Side-chain requirements of a nanobody against a nicotinamide N-methyltransferase-like protein

The site on this nicotinamide N-methyltransferase-like protein from jawed vertebrates posed a mixed chemical problem. A strand rich in glutamates, with exposed backbone groups, lay near a largely nonpolar patch, so a binder had to pair charges and hydrogen bonds while also covering hydrocarbon surface. All structures and effects on binding described here came from computation, and none was measured.

Target sequence: MEIGFSDGDYYEEKFDSRVFLETYFNSTFGHRQENEFLAFTLKNLVNVFSSGPKFRRLLEIGSGPCLHFALCASGHATEMVLSDFVPSNCQEIELWLKNDAGAFDWSHFAKLVCELEGNREKWTEKERKLRDSIKQVLRCDVNQTNPLDPVELEPVDCLMTSLCLEVACKDKAAYCAALRNVTALLKPGGVLIMNGVLNQTFYTVNNHKFSCVKFDQAFLRNILKEVGYEIEQLEIFDGLDKSQNTLSDFNAIFFLVAQKNKNAPC

Starting nanobody (VHH) sequence: QVQLVESGGGLVQAEGSLRLSCLVSGDLFNKMSMGWYRQAPGKQREFVARIYINGLTDYADSVRGRFTISKDNSKKTLYLQMGSLQPEDTAVYYCRLSLLVSYWGQGTQVTVSS

Here is the predicted structure of the unmutated complex.
């Protein structure tokens, strides 16, 4: 049976940040579908950040309790702002920023990112640079015209988002509206980095299912053009072994880089 | 440092074919998306085709079904196979590498006569 939309009250009641981290961000790589997803994502992020100039300010929308995107951006942005809808997710990030003994251990990701960059021995420096670069952790709601309301952030040079819009929105129309809302936070000519899933209807945390907007590659390409992006990179990975996955039902993952048009009407 | 060198342009009759090549020097060949753009006299440069890092392709509607973009990793070369050429395809064709920044070739002239 198809599940109903998972709204904000449902997320605040049922979404367990630590269980999410333990379910999807376990330190074992190369043994499960989630590890292949993370390997795909990290390789693409490292390639992107190594290929261009340093950003002055980067915003992550919908970070969850996670730092793997931000770790890839460490050293490649002067200032970072992270944001999420669920307060306990923001709290997990704050614990890590304070180096609290209860924080989730991201060192295996820091080591992996540095290895992909060719400098595994510098992983403690990678973490230090990240802690220095993160200036704020904000609440966000992509369904609001200003997702960071009441904070009015100057438009950023780079916007990153992963697995956020498709789970925050009840349908494709809401997805398009949310994409427009977050796009307003990005400078004209700014860079969008997006990672997500195709044809997913749910994912699972602590035996609770959370809804996802189902869409395919054609929809994604079309809405990005409609909102005013030119896609500079698009990678689809559909070779995942899903034979034992009961936690989610996606059939492919995507990674894209797009540039917001400087002169786009709208 | 990166250089892009186009070749394979020339004069061809309508309904003819050409294959353009773009040799990429340097280490960026499989680290960036690659594409072809064209500019006719008095017009703005327009997108023709793109091949993404892992092989997905995209085409302008005006060339879809007639042109094929491809690459050869061992030769570090991007190709554009152009078929069913029409006078409207007359332009200077440019090779592009892009991700966060763009690199452009010098261009190669394609002229399609009636």
């Amino acid at each position: 049976m198809e599940i109903g939309f998972s709204d904000g009250d449902y997320y605040e009641e049922k979404f367990d940040s630590r269980v999410f981290l333990e379910t999807y961000f376990n330190s074992t790589f190369g043994h499960r579908q989630e590890n292949e997803f993370l390997a795909f994502t990290l390789k693409n992020l490292v390639n992107v950040f190594s290929s261009g100039p340093k950003f002055r300010r980067l915003l992550e929308i919908g970070s969850g309790p996670c730092l793997h995107f931000a770790l890839c951006a460490s050293g490649h942005a002067t200032e970072m702002v992270l944001s999420d809808f669920v307060p306990s997710n923001c709290q997990e990030i704050e614990l890590w920023l304070k180096n609290d003994a209860g924080a989730f251990d991201w060192s295996h990701f820091a080591k992996l990112v540095c290895e992909l960059e060719g400098n595994r021995e510098k992983w403690t420096e990678k973490e230090r640079k990240l802690r220095d670069s993160i200036k704020q952790v904000l609440r966000c709601d992509v369904n609001q015209t200003n997702p960071l309301d009441p904070v009015e952030l100057e438009p950023v040079d780079c916007l990153m988002t992963s697995l956020c819009l498709e789970v925050a929105c009840k349908d494709k129309a809401a997805y398009c509206a949310a994409l427009r809302n977050v796009t307003a936070l990005l400078k004209p000519g700014g860079v969008l980095i997006m990672n997500g899933v195709l044809n997913q209807t749910f994912y699972t945390v602590n035996n609770h299912k959370f809804s996802c907007v189902k869409f395919d590659q054609a929809f994604l390409r079309n809405i990005l053009k409609e909102v005013g992006y030119e896609i500079e990179q698009l990678e689809i990975f559909d070779g995942l072994d899903k034979s034992q996955n009961t936690l989610s039902d996606f059939n492919a993952i995507f990674f894209l880089v797009a540039q917001k048009n400087k002169n786009a009407p709208c | 440092q990166v250089q892009l060198v186009e070749s394979g342009g020339g004069l061809v009759q309508a309904e003819g074919s050409l294959r353009l090549s773009c040799l990429v020097s340097g280490d960026l060949f499989n680290k960036m998306s690659m594409g072809w753009y064209r500019q006719a006299p008095g017009k703005q440069r327009e997108f023709v085709a793109r091949i993404y890092i892992n092989g997905l392709t995209d085409y302008a509607d005006s060339v879809r079904g007639r042109f094929t973009i491809s690459k050869d990793n061992s030769k570090k070369t991007l190709y554009l196979q152009m078929g069913s050429l029409q006078p409207e395809d007359t332009a200077v064709y440019y090779c592009r590498l892009s991700l966060l920044v763009s690199y452009w070739g010098q261009g190669t002239q394609v002229t399609v006569s009636s």

Numbering is sequential along each chain, without an antibody scheme. In the starting model, the nanobody's CDR2 loop lay along the target strand from Glu230 to Ile236, and CDR3 reached the patch around target Val48. All edits were in the nanobody, and each mutant was compared with the parent sequence, the best design up to that point.

Lys31Asn + Asn54Gln was predicted to improve binding. In CDR1, Asn31 kept the backbone hydrogen bond to target Asn47 and added packing against it. In CDR2, Gln54 still packed on target Glu235, now hydrogen bonding through its own backbone. Either edit could have supplied the gain, and both entered the parent sequence.

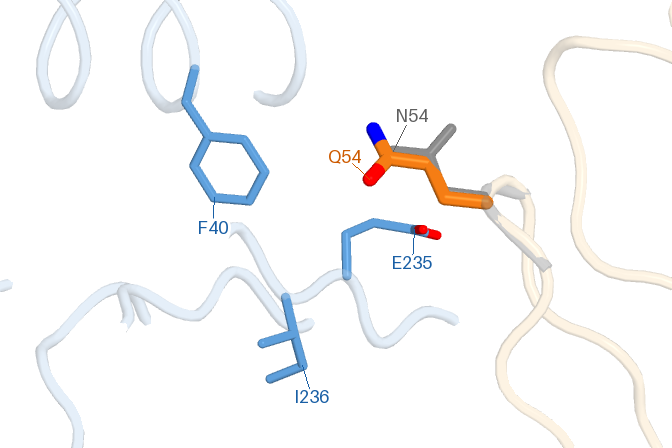
Asn54Gln near target Phe40, Glu235 and Ile236, with the old side chain in gray, the new one in orange and target residues in blue. Only one of the repeated predictions is pictured each time, with dashes for its possible hydrogen bonds; the description keeps to bonds found in a majority of the models.

Arg50Leu + Tyr52His + Leu99Ile was strongly disfavored by the calculation. Arg50 in CDR2 had formed a salt bridge with target Glu230 and a hydrogen bond to the Ile231 backbone, neither of which leucine could make. His52 gained a bond to the target Leu234 backbone but covered less strand than tyrosine, and Ile99 in CDR3 retained only target Val48. The lost charge pair was one plausible cause.

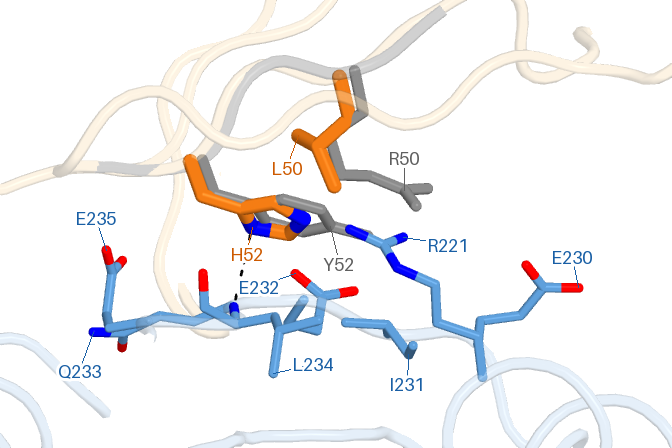
Tyr52His and Arg50Leu with target Arg221 and Glu230 through Glu235.

Ser33Ala + Leu99Ile was predicted to weaken binding greatly. Alanine lacked the hydroxyl through which this CDR1 position had bonded to the target Glu232 backbone. Ile99 again held target Val48 while losing Ser51, Gln233 and Val257. The missing hydrogen bond may have loosened the fit, although the edits were not separated.

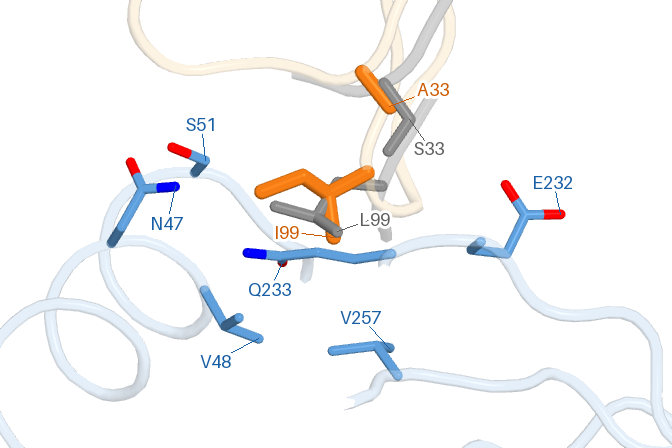
Leu99Ile and Ser33Ala with target Asn47, Val48, Ser51, Glu232, Gln233 and Val257.

Leu56Phe + Arg96His + Leu100Phe was predicted to impair binding severely. No reliable complex emerged, so only the former contacts could guide interpretation. In CDR3, Arg96 had paired with target Glu232, a role ill suited to the shorter, mostly neutral histidine. Aromatic rings may also have crowded the sites of Leu56, on target Leu234 and Ile236, and Leu100, on target Val48, Gly52, Phe55 and Val191.

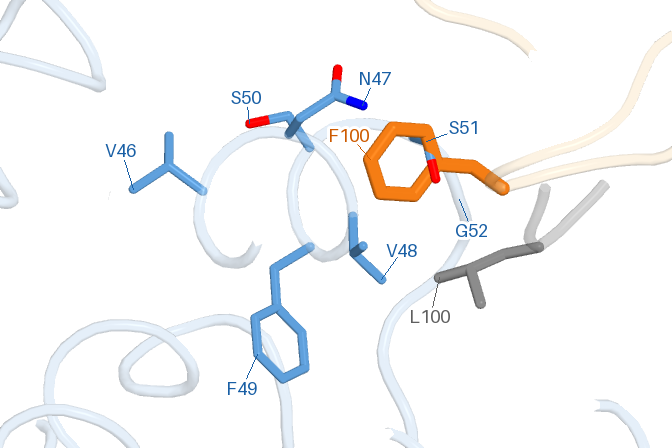
Leu100Phe, laid onto the parent's pose, with target Val46 through Gly52.

The calculation heavily disfavored Tyr52Trp + Ile53Tyr + Val101Thr and could not place the nanobody with confidence. Tyr52 had lain across target Ile231 through Leu234, with Ile53 on target Gln233, whereas Val101 had only grazed the target loop. Enlarging neighboring CDR2 side chains may have overfilled the space along the strand.

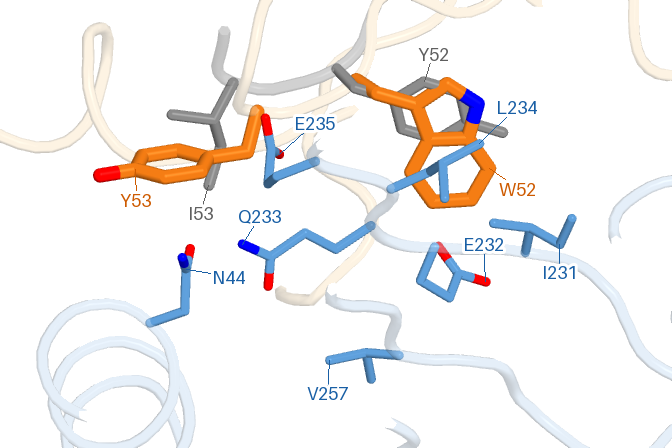
Tyr52Trp and Ile53Tyr, laid onto the parent's pose, with target Asn44, Ile231 through Glu235 and Val257.

Tyr52Leu + Leu56Ile + Leu100Arg was also predicted to weaken binding sharply, and its placement was uncertain. It removed the flat ring from the target strand, changed the branching beside target Leu234 and Ile236, and put a charge where Leu100 had met nonpolar surface. Burying that charge would probably have been costly.

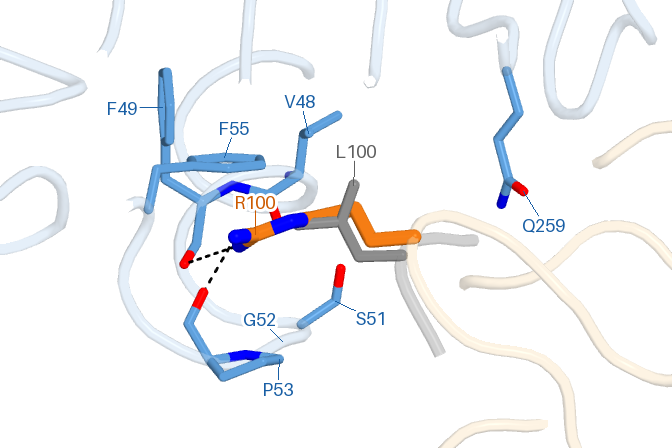
Leu100Arg with target Val48, Phe49, Ser51, Gly52, Pro53, Phe55 and Gln259.

For Ser33His + Thr57Glu + Leu100Ser, a large loss of binding was predicted, with no dependable pose. Histidine may have been too bulky to replace serine against the target Glu232 backbone, and Ser100 offered little to cover the nonpolar patch. Thr57 had bonded to target Arg221 through its backbone, so its contact said little about the effect of glutamate.

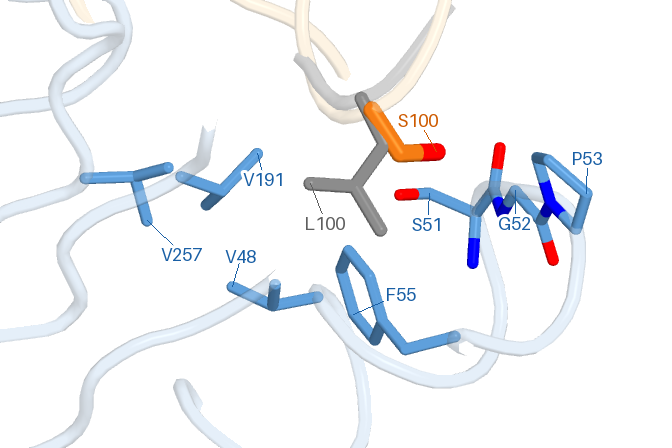
Leu100Ser, laid onto the parent's pose, with target Val48, Ser51, Gly52, Pro53, Phe55, Val191 and Val257.

Arg50Ile + Ile53Phe + Asp58Arg was strongly disfavored by the calculation, which found no convincing arrangement of the chains. The edits removed the partners in salt bridges to target Glu230 and Arg221, and Arg58 would probably have repelled the latter. Phe53 also added bulk where isoleucine had rested on target Gln233.

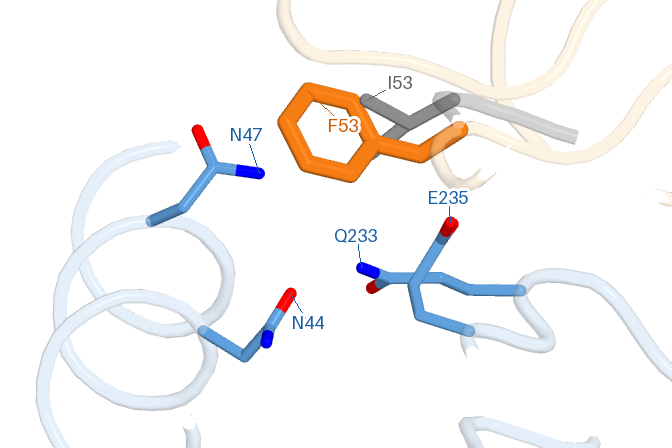
Ile53Phe, laid onto the parent's pose, with target Asn44, Asn47, Gln233 and Glu235.

Asn31Arg + Ile53Thr was predicted to impair binding. Arg31 added hydrogen bonds to target Asn47, Ser50 and Ser51, and Thr53 added one to target Glu235. However, position 53 stopped packing on target Gln233, Leu99 left target Ser51, and Leu100 exchanged target Val48 and Gly52 for Val257. New bonds, which must compete with water, apparently did not repay the disturbed packing.

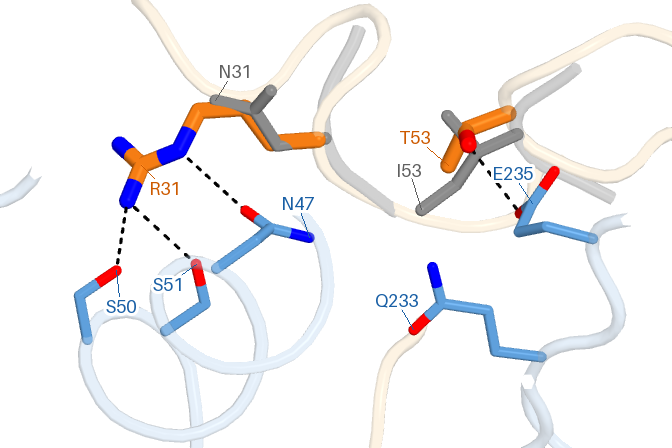
Asn31Arg and Ile53Thr with target Asn47, Ser50, Ser51, Gln233 and Glu235.

Ser33Lys + Ile53Thr + Leu56Ala was predicted to weaken binding greatly, and the complex was poorly defined. A long lysine replaced the small hydroxyl donor to the target Glu232 backbone. The CDR2 edits both withdrew hydrocarbon from the strand, with alanine probably too short to span target Leu234 and Ile236.

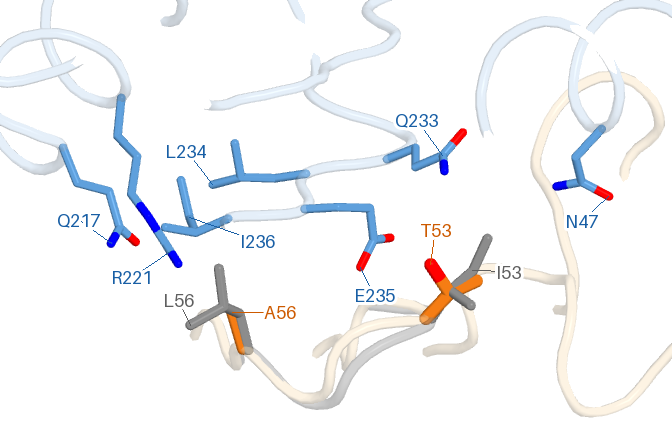
Ile53Thr and Leu56Ala, laid onto the parent's pose, with target Asn47, Gln217, Arg221 and Gln233 through Ile236.

Ser33Thr + Arg50Lys + Tyr52Phe was predicted to strengthen binding. Thr33 kept the bond to the target Glu232 backbone, Lys50 engaged target Glu230 and the Ile231 backbone as arginine had, and Phe52 covered the same stretch as tyrosine. The unchanged contacts did not explain the gain, but suggested that the tyrosine hydroxyl was dispensable. This mutant became the parent sequence.

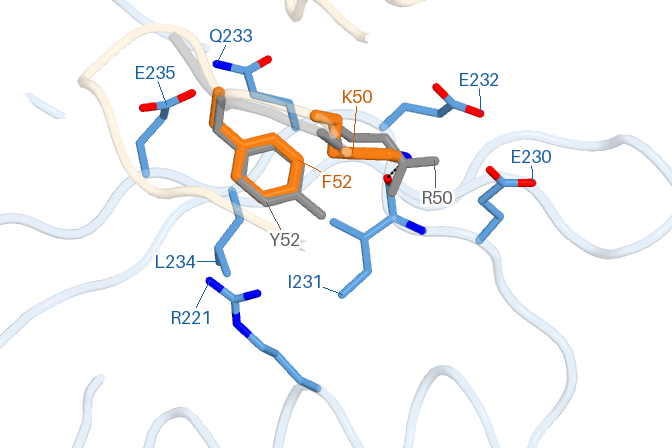
Tyr52Phe and Arg50Lys with target Arg221 and Glu230 through Glu235.

Phe52Val + Leu56Tyr + Leu99Lys was heavily disfavored by the calculation and gave no trustworthy pose. Valine could hardly have matched the ring's reach along the target strand, and tyrosine added bulk at target Leu234 and Ile236. Lys99 brought a charge to a position that had packed on target Val48 and Val257.

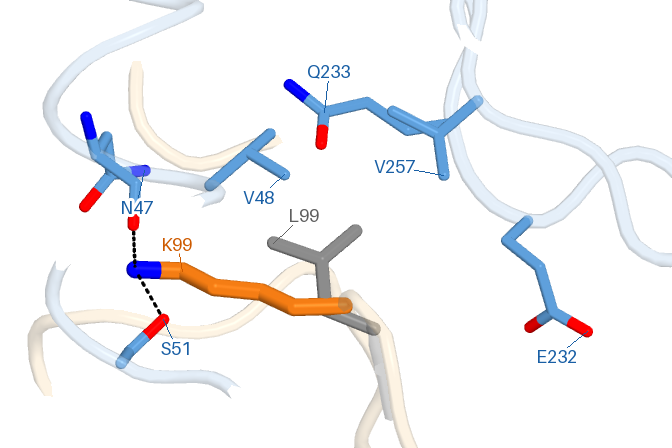
Leu99Lys with target Asn47, Val48, Ser51, Glu232, Gln233 and Val257.

Leu99Trp + Leu100Thr was predicted to impair binding severely. Trp99 kept target Val48 and Val257 and reached Val191 and Glu232, but lost Ser51 and Gln233. Thr100 gave up the leucine's contacts and packed only on target Pro53, while nanobody Ser98 lost its hydrogen bond to target Glu232. The large indole apparently could not make up for these losses.

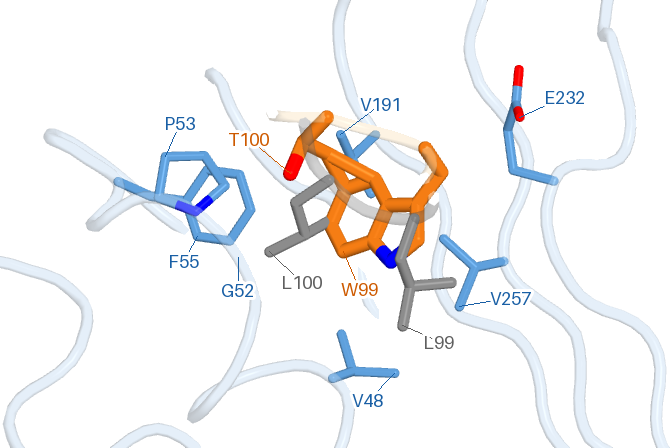
Leu99Trp and Leu100Thr with target Val48, Gly52, Pro53, Phe55, Val191, Glu232 and Val257.

Met34Ala + Leu99Ile + Val101Thr was favored by the calculation. Thr101 turned a marginal contact into a hydrogen bond with the target Ser51 backbone. Ile99 lost target Ser51 but this time held Gln233 and Val257 as well as Val48, suggesting that its fit depended on the surrounding residues. Position 34 had no persistent target contact before or after, and Asn31 lost its packing on target Asn47. No single edit could be credited, and all three entered the parent sequence.

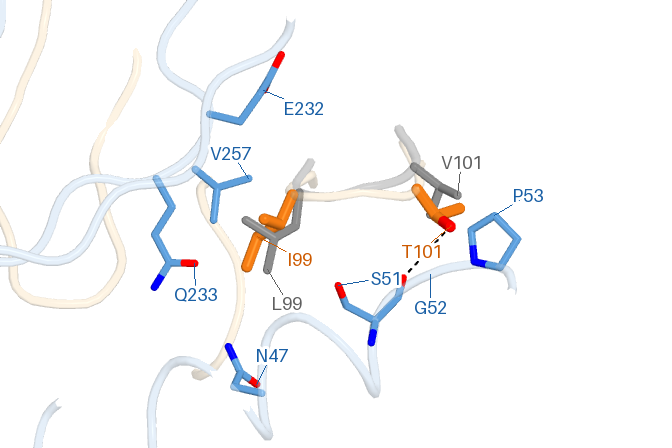
Leu99Ile and Val101Thr with target Asn47, Ser51, Gly52, Pro53, Glu232, Gln233 and Val257.

Leu56Gln + Arg96Asn + Thr101Ser was predicted to weaken binding sharply, leaving the pose unresolved. Glutamine put a polar amide where leucine had covered target Leu234 and Ile236, and neutral Asn96 could not form the salt bridge to target Glu232. These seemed likelier causes than Ser101, which retained a hydroxyl.

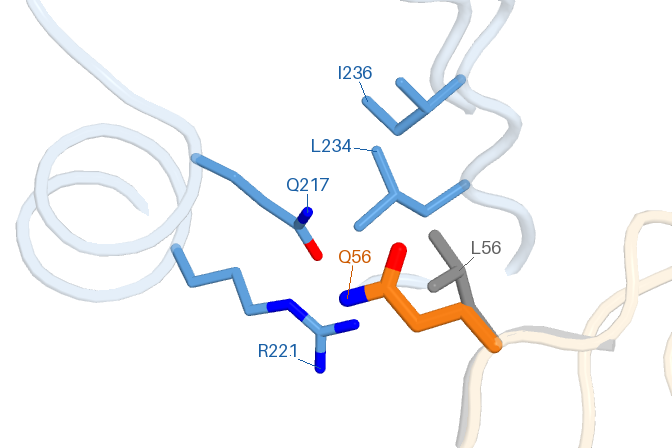
Leu56Gln, laid onto the parent's pose, with target Gln217, Arg221, Leu234 and Ile236.

The calculation strongly disfavored Lys50Arg + Phe52Leu + Asp58Trp, for which no credible complex was obtained. Arginine had already paired with target Glu230 in earlier models. Suspicion therefore fell on the loss of the ring at position 52, or on the bulk of Trp58, where aspartate had by then only brushed target Arg221.

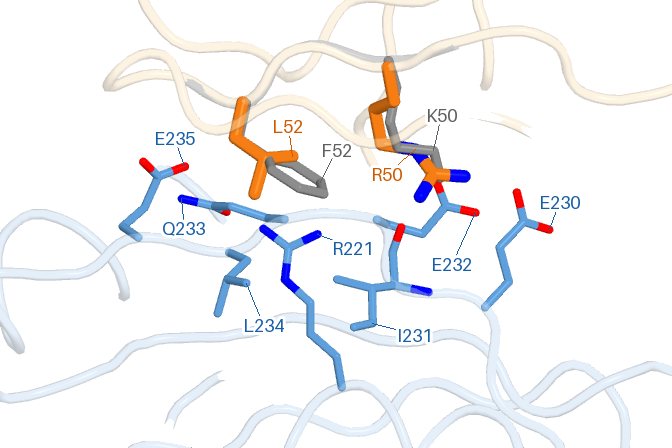
Phe52Leu and Lys50Arg, laid onto the parent's pose, with target Arg221 and Glu230 through Glu235.

Phe52Asp + Leu56Tyr + Ile99His was predicted to impair binding greatly, again without a reliable pose. Asp52 replaced the ring with a negative charge near target Glu232, which may have repelled it. Tyr56 and His99 put polar rings where aliphatic side chains had met target Leu234 and Ile236, and Val48 and Val257, respectively.

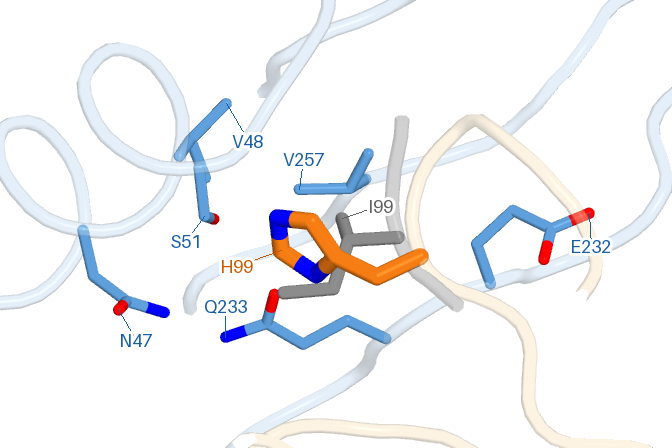
Ile99His with target Asn47, Val48, Ser51, Glu232, Gln233 and Val257.

The best design overall carried Lys31Asn + Ser33Thr + Met34Ala + Arg50Lys + Tyr52Phe + Asn54Gln + Leu99Ile + Val101Thr. It was predicted to bind far better than the starting nanobody, with a confidently modelled interface.

Final nanobody sequence: QVQLVESGGGLVQAEGSLRLSCLVSGDLFNNMTAGWYRQAPGKQREFVAKIFIQGLTDYADSVRGRFTISKDNSKKTLYLQMGSLQPEDTAVYYCRLSILTSYWGQGTQVTVSS

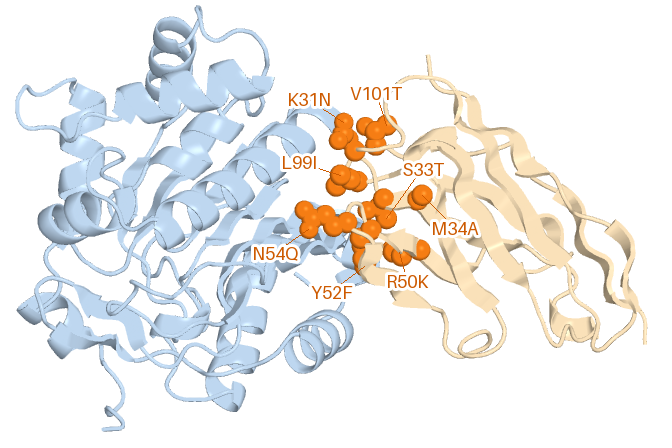
The whole final complex, with the target in pale blue, the nanobody in pale orange and side chains that differ from the start as orange spheres.

Because edits always came in groups, the preferences at individual positions remained inferences. Along the target strand, the predictions favored positive charges at nanobody positions 50 and 96, facing target Glu230 and Glu232, and a small hydroxyl side chain at 33 for the Glu232 backbone. Nanobody Ser98 also bonded to Glu232. The favored packing came from phenylalanine or tyrosine at 52, isoleucine at 53 and leucine at 56, with Gln54 against target Glu235.

At the nonpolar patch, the predictions favored leucine or isoleucine at nanobody position 99 and leucine at 100, with Thr101 bonding to the target Ser51 backbone and Asn31 to target Asn47 at the rim. They argued against removing the positive charges, putting large, charged or polar side chains in place of the aliphatic ones at 53, 56, 99 and 100, and trading close packing for extra hydrogen bonds.